The starting design was a nanobody modelled against part of the regulatory subunit of the bacterial RuvABC resolvasome, with all three CDRs in contact.

Starting nanobody: QVQLQESGGGLVQAGGSLRLSCTTSGRTSSLFDVSWFRQAPGEEREFVGAIRWLNGNAYYADSVKGRFTISRDNAKNTFYLQMNSLKTEDTAVYYCAADALSADISKGLEVYWGQGTQVTVSS

Target: MIGRLQGILLEKQPPEILLNVQGVGYELLLPMTSFYDLPEIGQETTLFTHLVVREDAHLLFGFAQKTDRTLFRELIKTNGVWA

Co-folded model of the target and the binder:
Amino acid sequence: MIGRLQGILLEKQPPEILLNVQGVGYELLLPMTSFYDLPEIGQETTLFTHLVVREDAHLLFGFAQKTDRTLFRELIKTNGVWA
Amino acid sequence: QVQLQESGGGLVQAGGSLRLSCTTSGRTSSLFDVSWFRQAPGEEREFVGAIRWLNGNAYYADSVKGRFTISRDNAKNTFYLQMNSLKTEDTAVYYCAADALSADISKGLEVYWGQGTQVTVSS
Repeated sequence: MIGRLQGILLEKQPPEILLNVQGVGYELLLPMTSFYDLPEIGQETTLFTHLVVREDAHLLFGFAQKTDRTLFRELIKTNGVWA
Repeated sequence: QVQLQESGGGLVQAGGSLRLSCTTSGRTSSLFDVSWFRQAPGEEREFVGAIRWLNGNAYYADSVKGRFTISRDNAKNTFYLQMNSLKTEDTAVYYCAADALSADISKGLEVYWGQGTQVTVSS
């Protein structure tokens, strides 16, 4: 659904960020390896994303690299409640 | 959910080597990344390096590249920080940390921390 976002980094509160994409603020969850690869607040960044939509959760995950997202998707398949 | 236990800290002379261990337990199938951080007195916590739990690829901060190596032992749910060519500037409390899928989906990812182990490099 949402596969990639490019915008201005507004906030960092590990593991969460707020990314401004043309006036829309996206809240994303990042693993530590992607989080600590982010630029300074106010600078542009691009993240590959994975959207989870369930009755009990509406989450957007962000990754610095596509390969990280691929591994995350594999992790989800093997973790019971996430599958 | 995930528990982390560091070991292997101690006193070492500059130029020496030391290996830290971090043993993971609990919902270890939920792990995505495991990492080492360090914090010296009066300073912010600094990223040292990480390993991708699933495929074993490692990342390092520039300040430690070429001197530190991260590895894992899948059979023991343990990962290591091998520290070589130690400098007095490497003196800090070292923490292992892990990103994991939360058992509560509404929380998403959770970060778990060990208690820390002291490394002191003397001249």

In CDR1, F32 lay among target P31, F63, D68, L71, F72 and L75, and D33 hydrogen-bonded to target T33. In CDR2, R52 formed a salt bridge with target D68. CDR3 placed L101, I105 and L109 on a largely hydrophobic surface, while its D99 hydrogen-bonded to the backbone of target M32. Numbering is sequential along each chain and follows no antibody scheme.

The structures and binding effects described here are a prediction model's presumably sensible estimates, and none was measured.

## Variant 1: R52K and G108M

Together, R52K and G108M were predicted to be neutral. Lysine preserved the salt bridge to target D68 and the hydrogen bond to T33. Methionine reached target V52, F61, F72 and I76, where glycine had made little contact, but other CDR3 contacts were lost, possibly cancelling the gain. The starting sequence remained the working design.

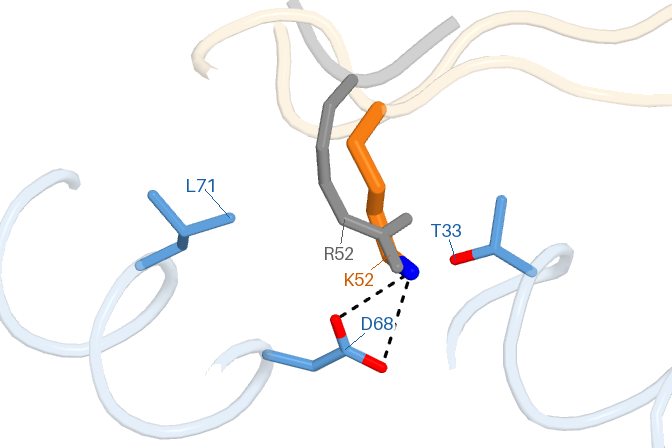
R52K beside target T33, D68 and L71, with the old side chain in gray, the new one in orange and target residues in blue. The close-ups each come from a single predicted structure, whose polar contacts are dashed; only those that persist from model to model count as bonds in the text.

## Variant 2: L31I

L31I was expected to enhance affinity. Both isomers only grazed target L75, so direct contacts did not explain the gain. Nearby, binder D33 acquired a hydrogen bond to the backbone of target T33, suggesting a small adjustment of CDR1. L31I entered the working design.

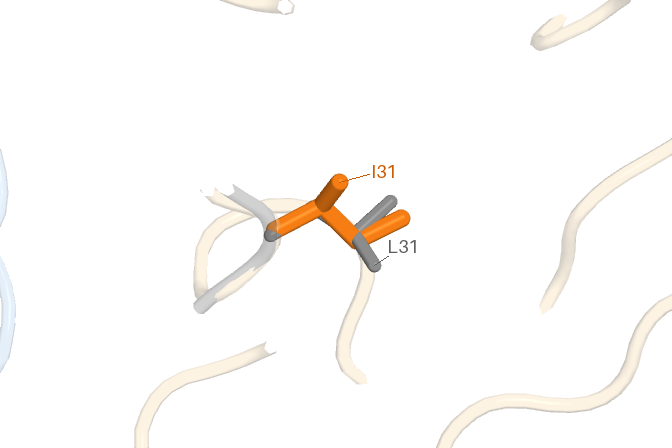
L31I, with no target residue close enough to be drawn.

## Variant 3: I105K

Predicted affinity decreased with I105K. Isoleucine had rested against target R54, V81 and W82. Lysine lost the tryptophan contact and brought a positive charge close to the arginine, so poorer packing and repulsion probably both contributed. The binder kept I105.

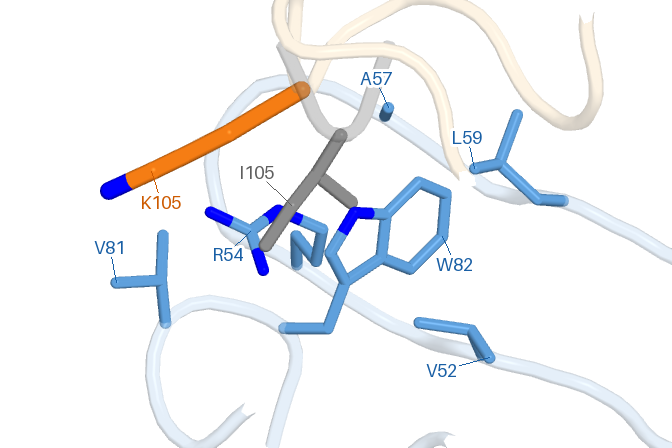
I105K among target residues including R54, V81 and W82.

## Variant 4: G108S and L109F

The CDR3 pair G108S and L109F was predicted to be strongly deleterious and was dropped. Serine met target L29 and F61, and phenylalanine added target L30 to leucine's contacts with P31, F61 and F72. However, binder D33 lost its bond to the target T33 backbone, and binder A97 lost touch with target M32. Added bulk may have shifted the interface, though this variant could not separate the two mutations.

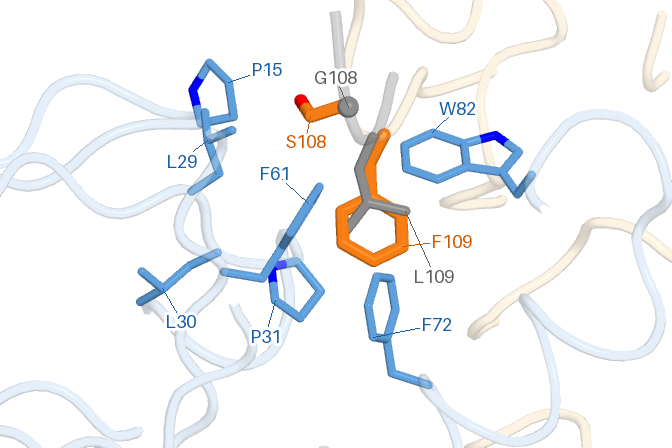
L109F and G108S near target L29, L30, P31, F61 and F72.

## Variant 5: S29F and I105L

Combining S29F with I105L was expected to reduce affinity, and neither was kept. In CDR1, F29 retained its backbone hydrogen bond to target N79 and also leaned on that residue. Binder L105 touched target R54, V81 and W82, just as isoleucine had. The contacts offered no clear reason for the decline.

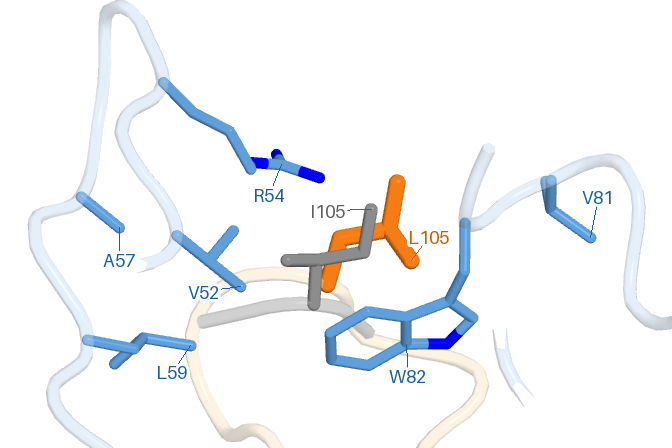
I105L with target residues including R54, V81 and W82.

## Variant 6: L101F

L101F lowered predicted affinity and was set aside. The ring had the same target partners as leucine: F72, L75, I76, N79 and W82. Binder F32, however, lost contact with target F63, D68 and L71. Since both binder residues touched target F72 and L75, the larger side chain may have disturbed its neighbour.

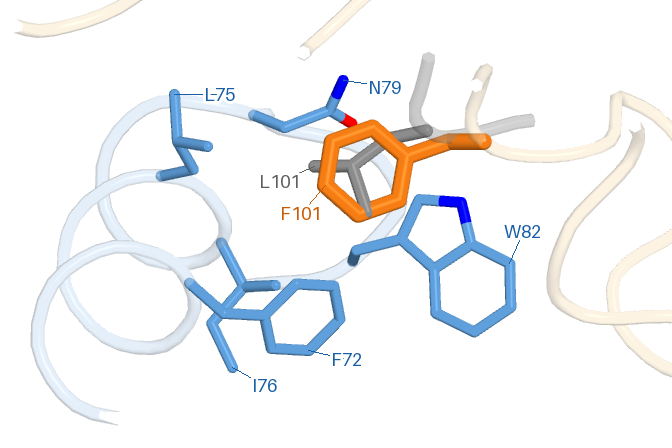
L101F against target F72, L75, I76, N79 and W82.

## Variant 7: R52Y and S106P

With R52Y and S106P, predicted affinity was essentially unchanged, and the working design stood. Tyrosine replaced the salt bridge with hydrogen bonds to target T33 and D68, hinting that the charge was dispensable. In CDR3, proline only brushed target D56, A57 and L59, as serine had.

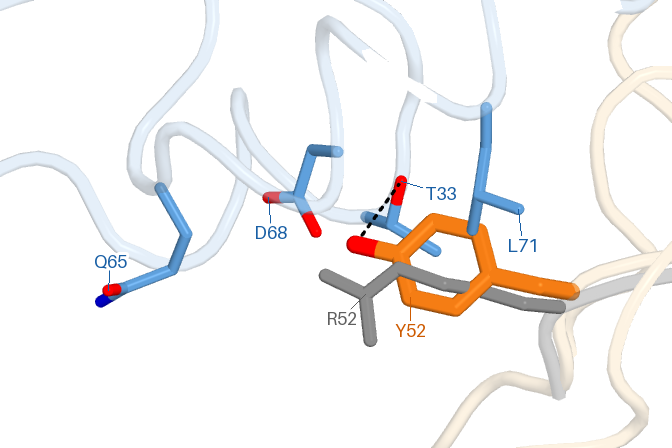
R52Y beside target T33, Q65, D68 and L71.

## Variant 8: L109Y

L109Y was expected to reduce affinity sharply and was not retained. Like phenylalanine earlier, tyrosine added contact with target L30, while binder D33 lost its bond to the target T33 backbone and binder A97 parted from target M32. Seeing this pattern from a single mutation suggested that an aromatic ring was too bulky here.

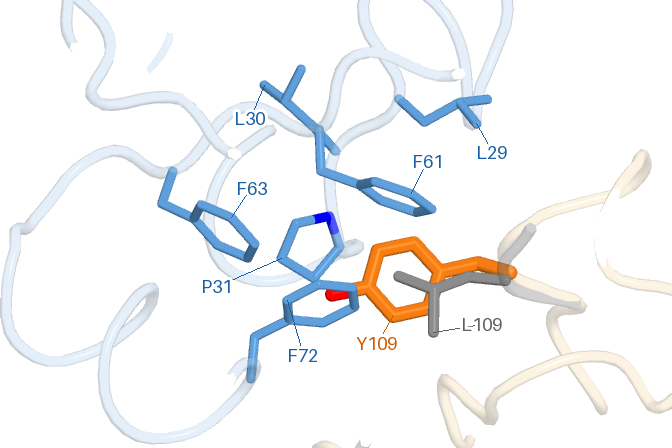
L109Y among target L29, L30, P31, F61, F63 and F72.

## Variant 9: D33E

D33E was predicted to be neutral, so aspartate stayed. The longer acid kept the hydrogen bonds to target T33 and also reached the backbone of target M32. Packing lost by binder F32 and A97 may have offset that addition.

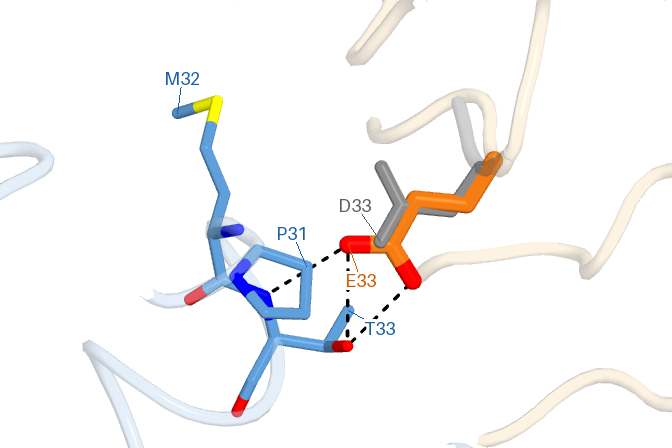
D33E next to target P31, M32 and T33.

## Variant 10: L54I

Predicted affinity held steady with L54I in CDR2. Either isomer lay against target L71, so this hydrophobic contact seemed indifferent to branching. The working design kept leucine.

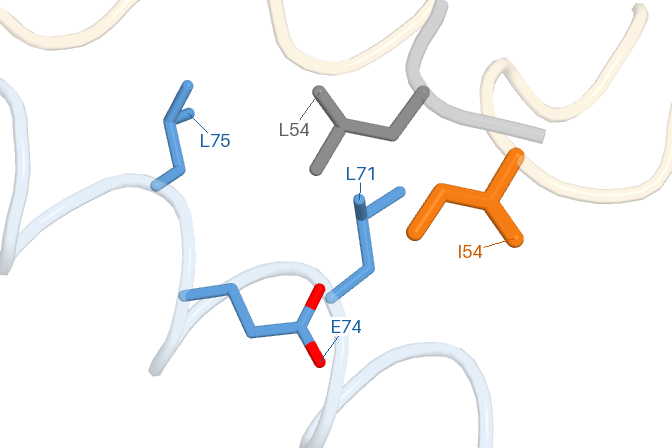
L54I near target L71, E74 and L75.

## Variant 11: D99E

D99E was expected to have little effect on affinity and was not adopted. Glutamate still touched target P31 and M32 and hydrogen-bonded to the latter's backbone. Although binder D33 and A97 lost some contacts, the extra length appeared tolerable.

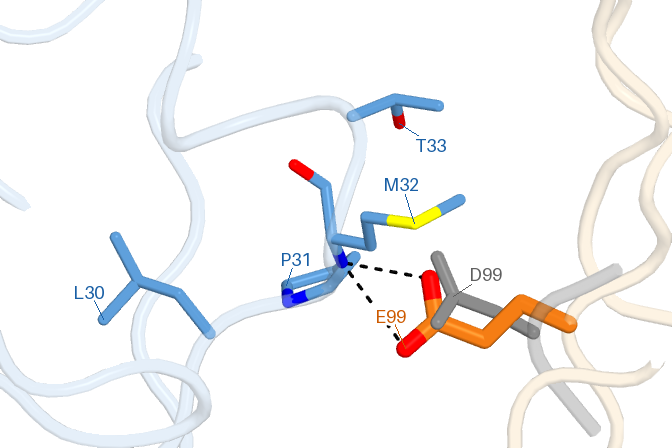
D99E alongside target L30, P31, M32 and T33.

## Variant 12: N57S

The prediction for N57S was neutral. Neither side chain at this CDR2 position engaged the target consistently, which probably explained why. Asparagine remained.

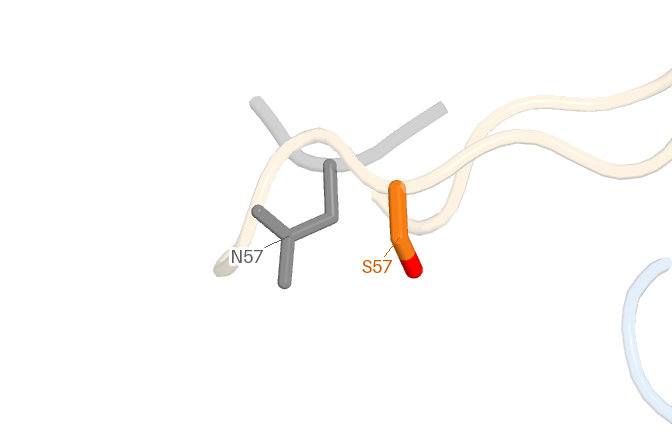
N57S, with no target residue near enough to show.

## Variant 13: R52L

Predicted affinity increased with R52L. Leucine gave up the salt bridge but nestled against target T33, D68 and L71. Meanwhile, binder Y59 gained a hydrogen bond to target D68, and binder D33 gained one to the target M32 backbone. Being more compact than arginine, lysine or tyrosine, leucine may have let these neighbours settle closer. R52L joined L31I in the working design.

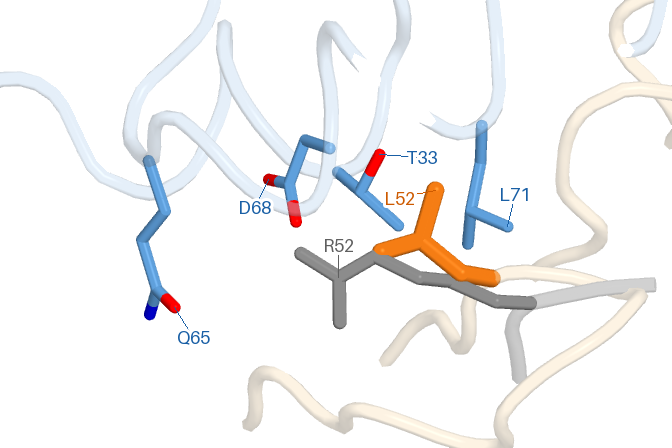
R52L beside target T33, Q65, D68 and L71.

## Variant 14: S35M and I105D

S35M with I105D caused a large fall in predicted affinity, and both were discarded. In CDR1, methionine pressed on target M32, which serine had scarcely reached. Binder D105 lost isoleucine's packing, keeping only a glancing contact with target W82, and the hydrogen bonds gained with R52L disappeared. Crowding, a charge on a hydrophobic patch, or both could have been responsible.

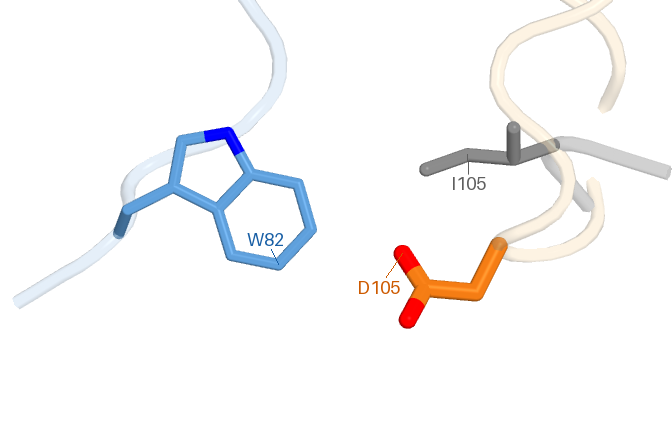
I105D near target W82, with the old binder laid onto the new pose.

## Variant 15: S35R

On its own, S35R was predicted to be strongly deleterious. Arginine made contact with target M32, but binder F32 lost target F63, and binder Y59 lost its hydrogen bond to target D68. As with methionine, a long side chain may not have fitted here. Serine was kept.

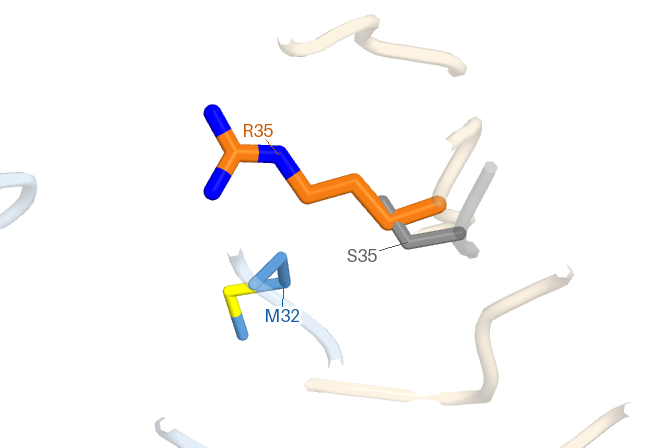
S35R against target M32.

## Variant 16: W53R and D99S

W53R and D99S were jointly predicted to be beneficial. In CDR2, arginine skimmed target L75, whereas tryptophan had made no lasting contact. Binder S99 no longer packed against target M32 but kept the hydrogen bond to its backbone and the contact with target P31. Making that bond without burying a charge may have helped, but neither mutation was tested alone. Both entered the working design.

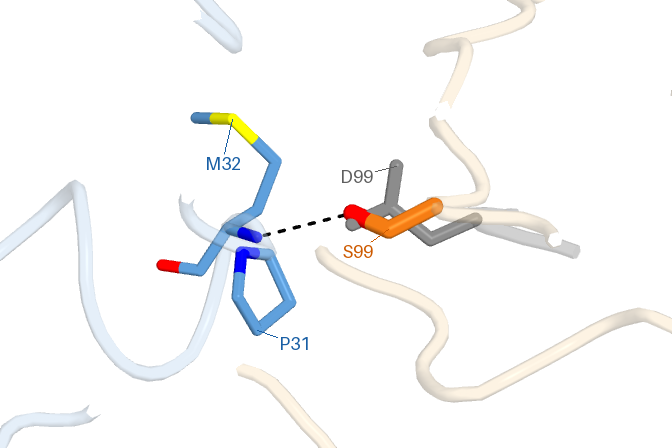
D99S beside target P31 and M32.

## Variant 17: D33A and L101I

D33A plus L101I was expected to reduce affinity greatly, and neither was carried forward. Alanine could not make aspartate's hydrogen bonds to target M32 and T33, while isoleucine kept all of leucine's target partners. The missing bonds were the likelier cause, although altered branching at binder position 101 could not be excluded.

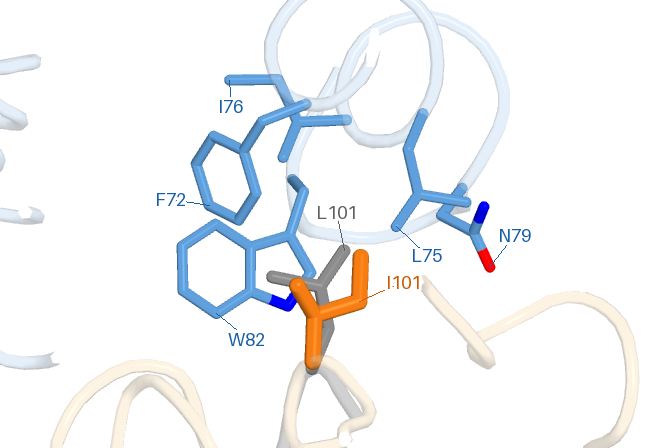
L101I against target F72, L75, I76, N79 and W82.

## The final design

The best design was variant 16, carrying L31I, R52L, W53R and D99S. Its predicted affinity was far higher than that of the start, and its interface was modelled with confidence.

Final nanobody: QVQLQESGGGLVQAGGSLRLSCTTSGRTSSIFDVSWFRQAPGEEREFVGAILRLNGNAYYADSVKGRFTISRDNAKNTFYLQMNSLKTEDTAVYYCAASALSADISKGLEVYWGQGTQVTVSS

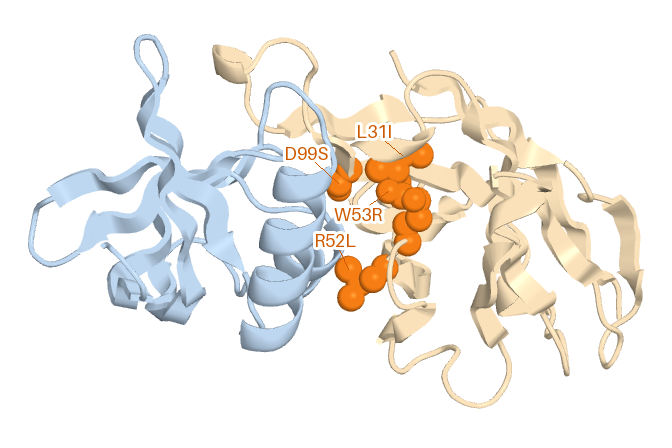
The final complex, with the target in pale blue, the binder in pale orange and side chains that differ from the start as orange spheres.

## What this target wants from a binder

The predictions favored a hydrophobic core built on binder F32, L101, I105 and L109. The phenylalanine covered the region around target L71 and F72, while the three CDR3 positions did best with their original aliphatic side chains.

Beside that core, they favored hydrogen bonds to target M32 and T33, supplied by an acid at binder position 33 and a polar residue at 99. The best combination paired S99 with R53 on the binder, along with isoleucine at 31 and leucine at 52. A salt bridge to target D68 appeared unnecessary.

The predictions argued against aromatic rings at binder positions 101 and 109, charge at 105, long side chains at 35 and, less certainly, removing the acid at 33. Larger residues often gained contacts of their own while their neighbours lost some, so each mutation had to be judged across the whole interface.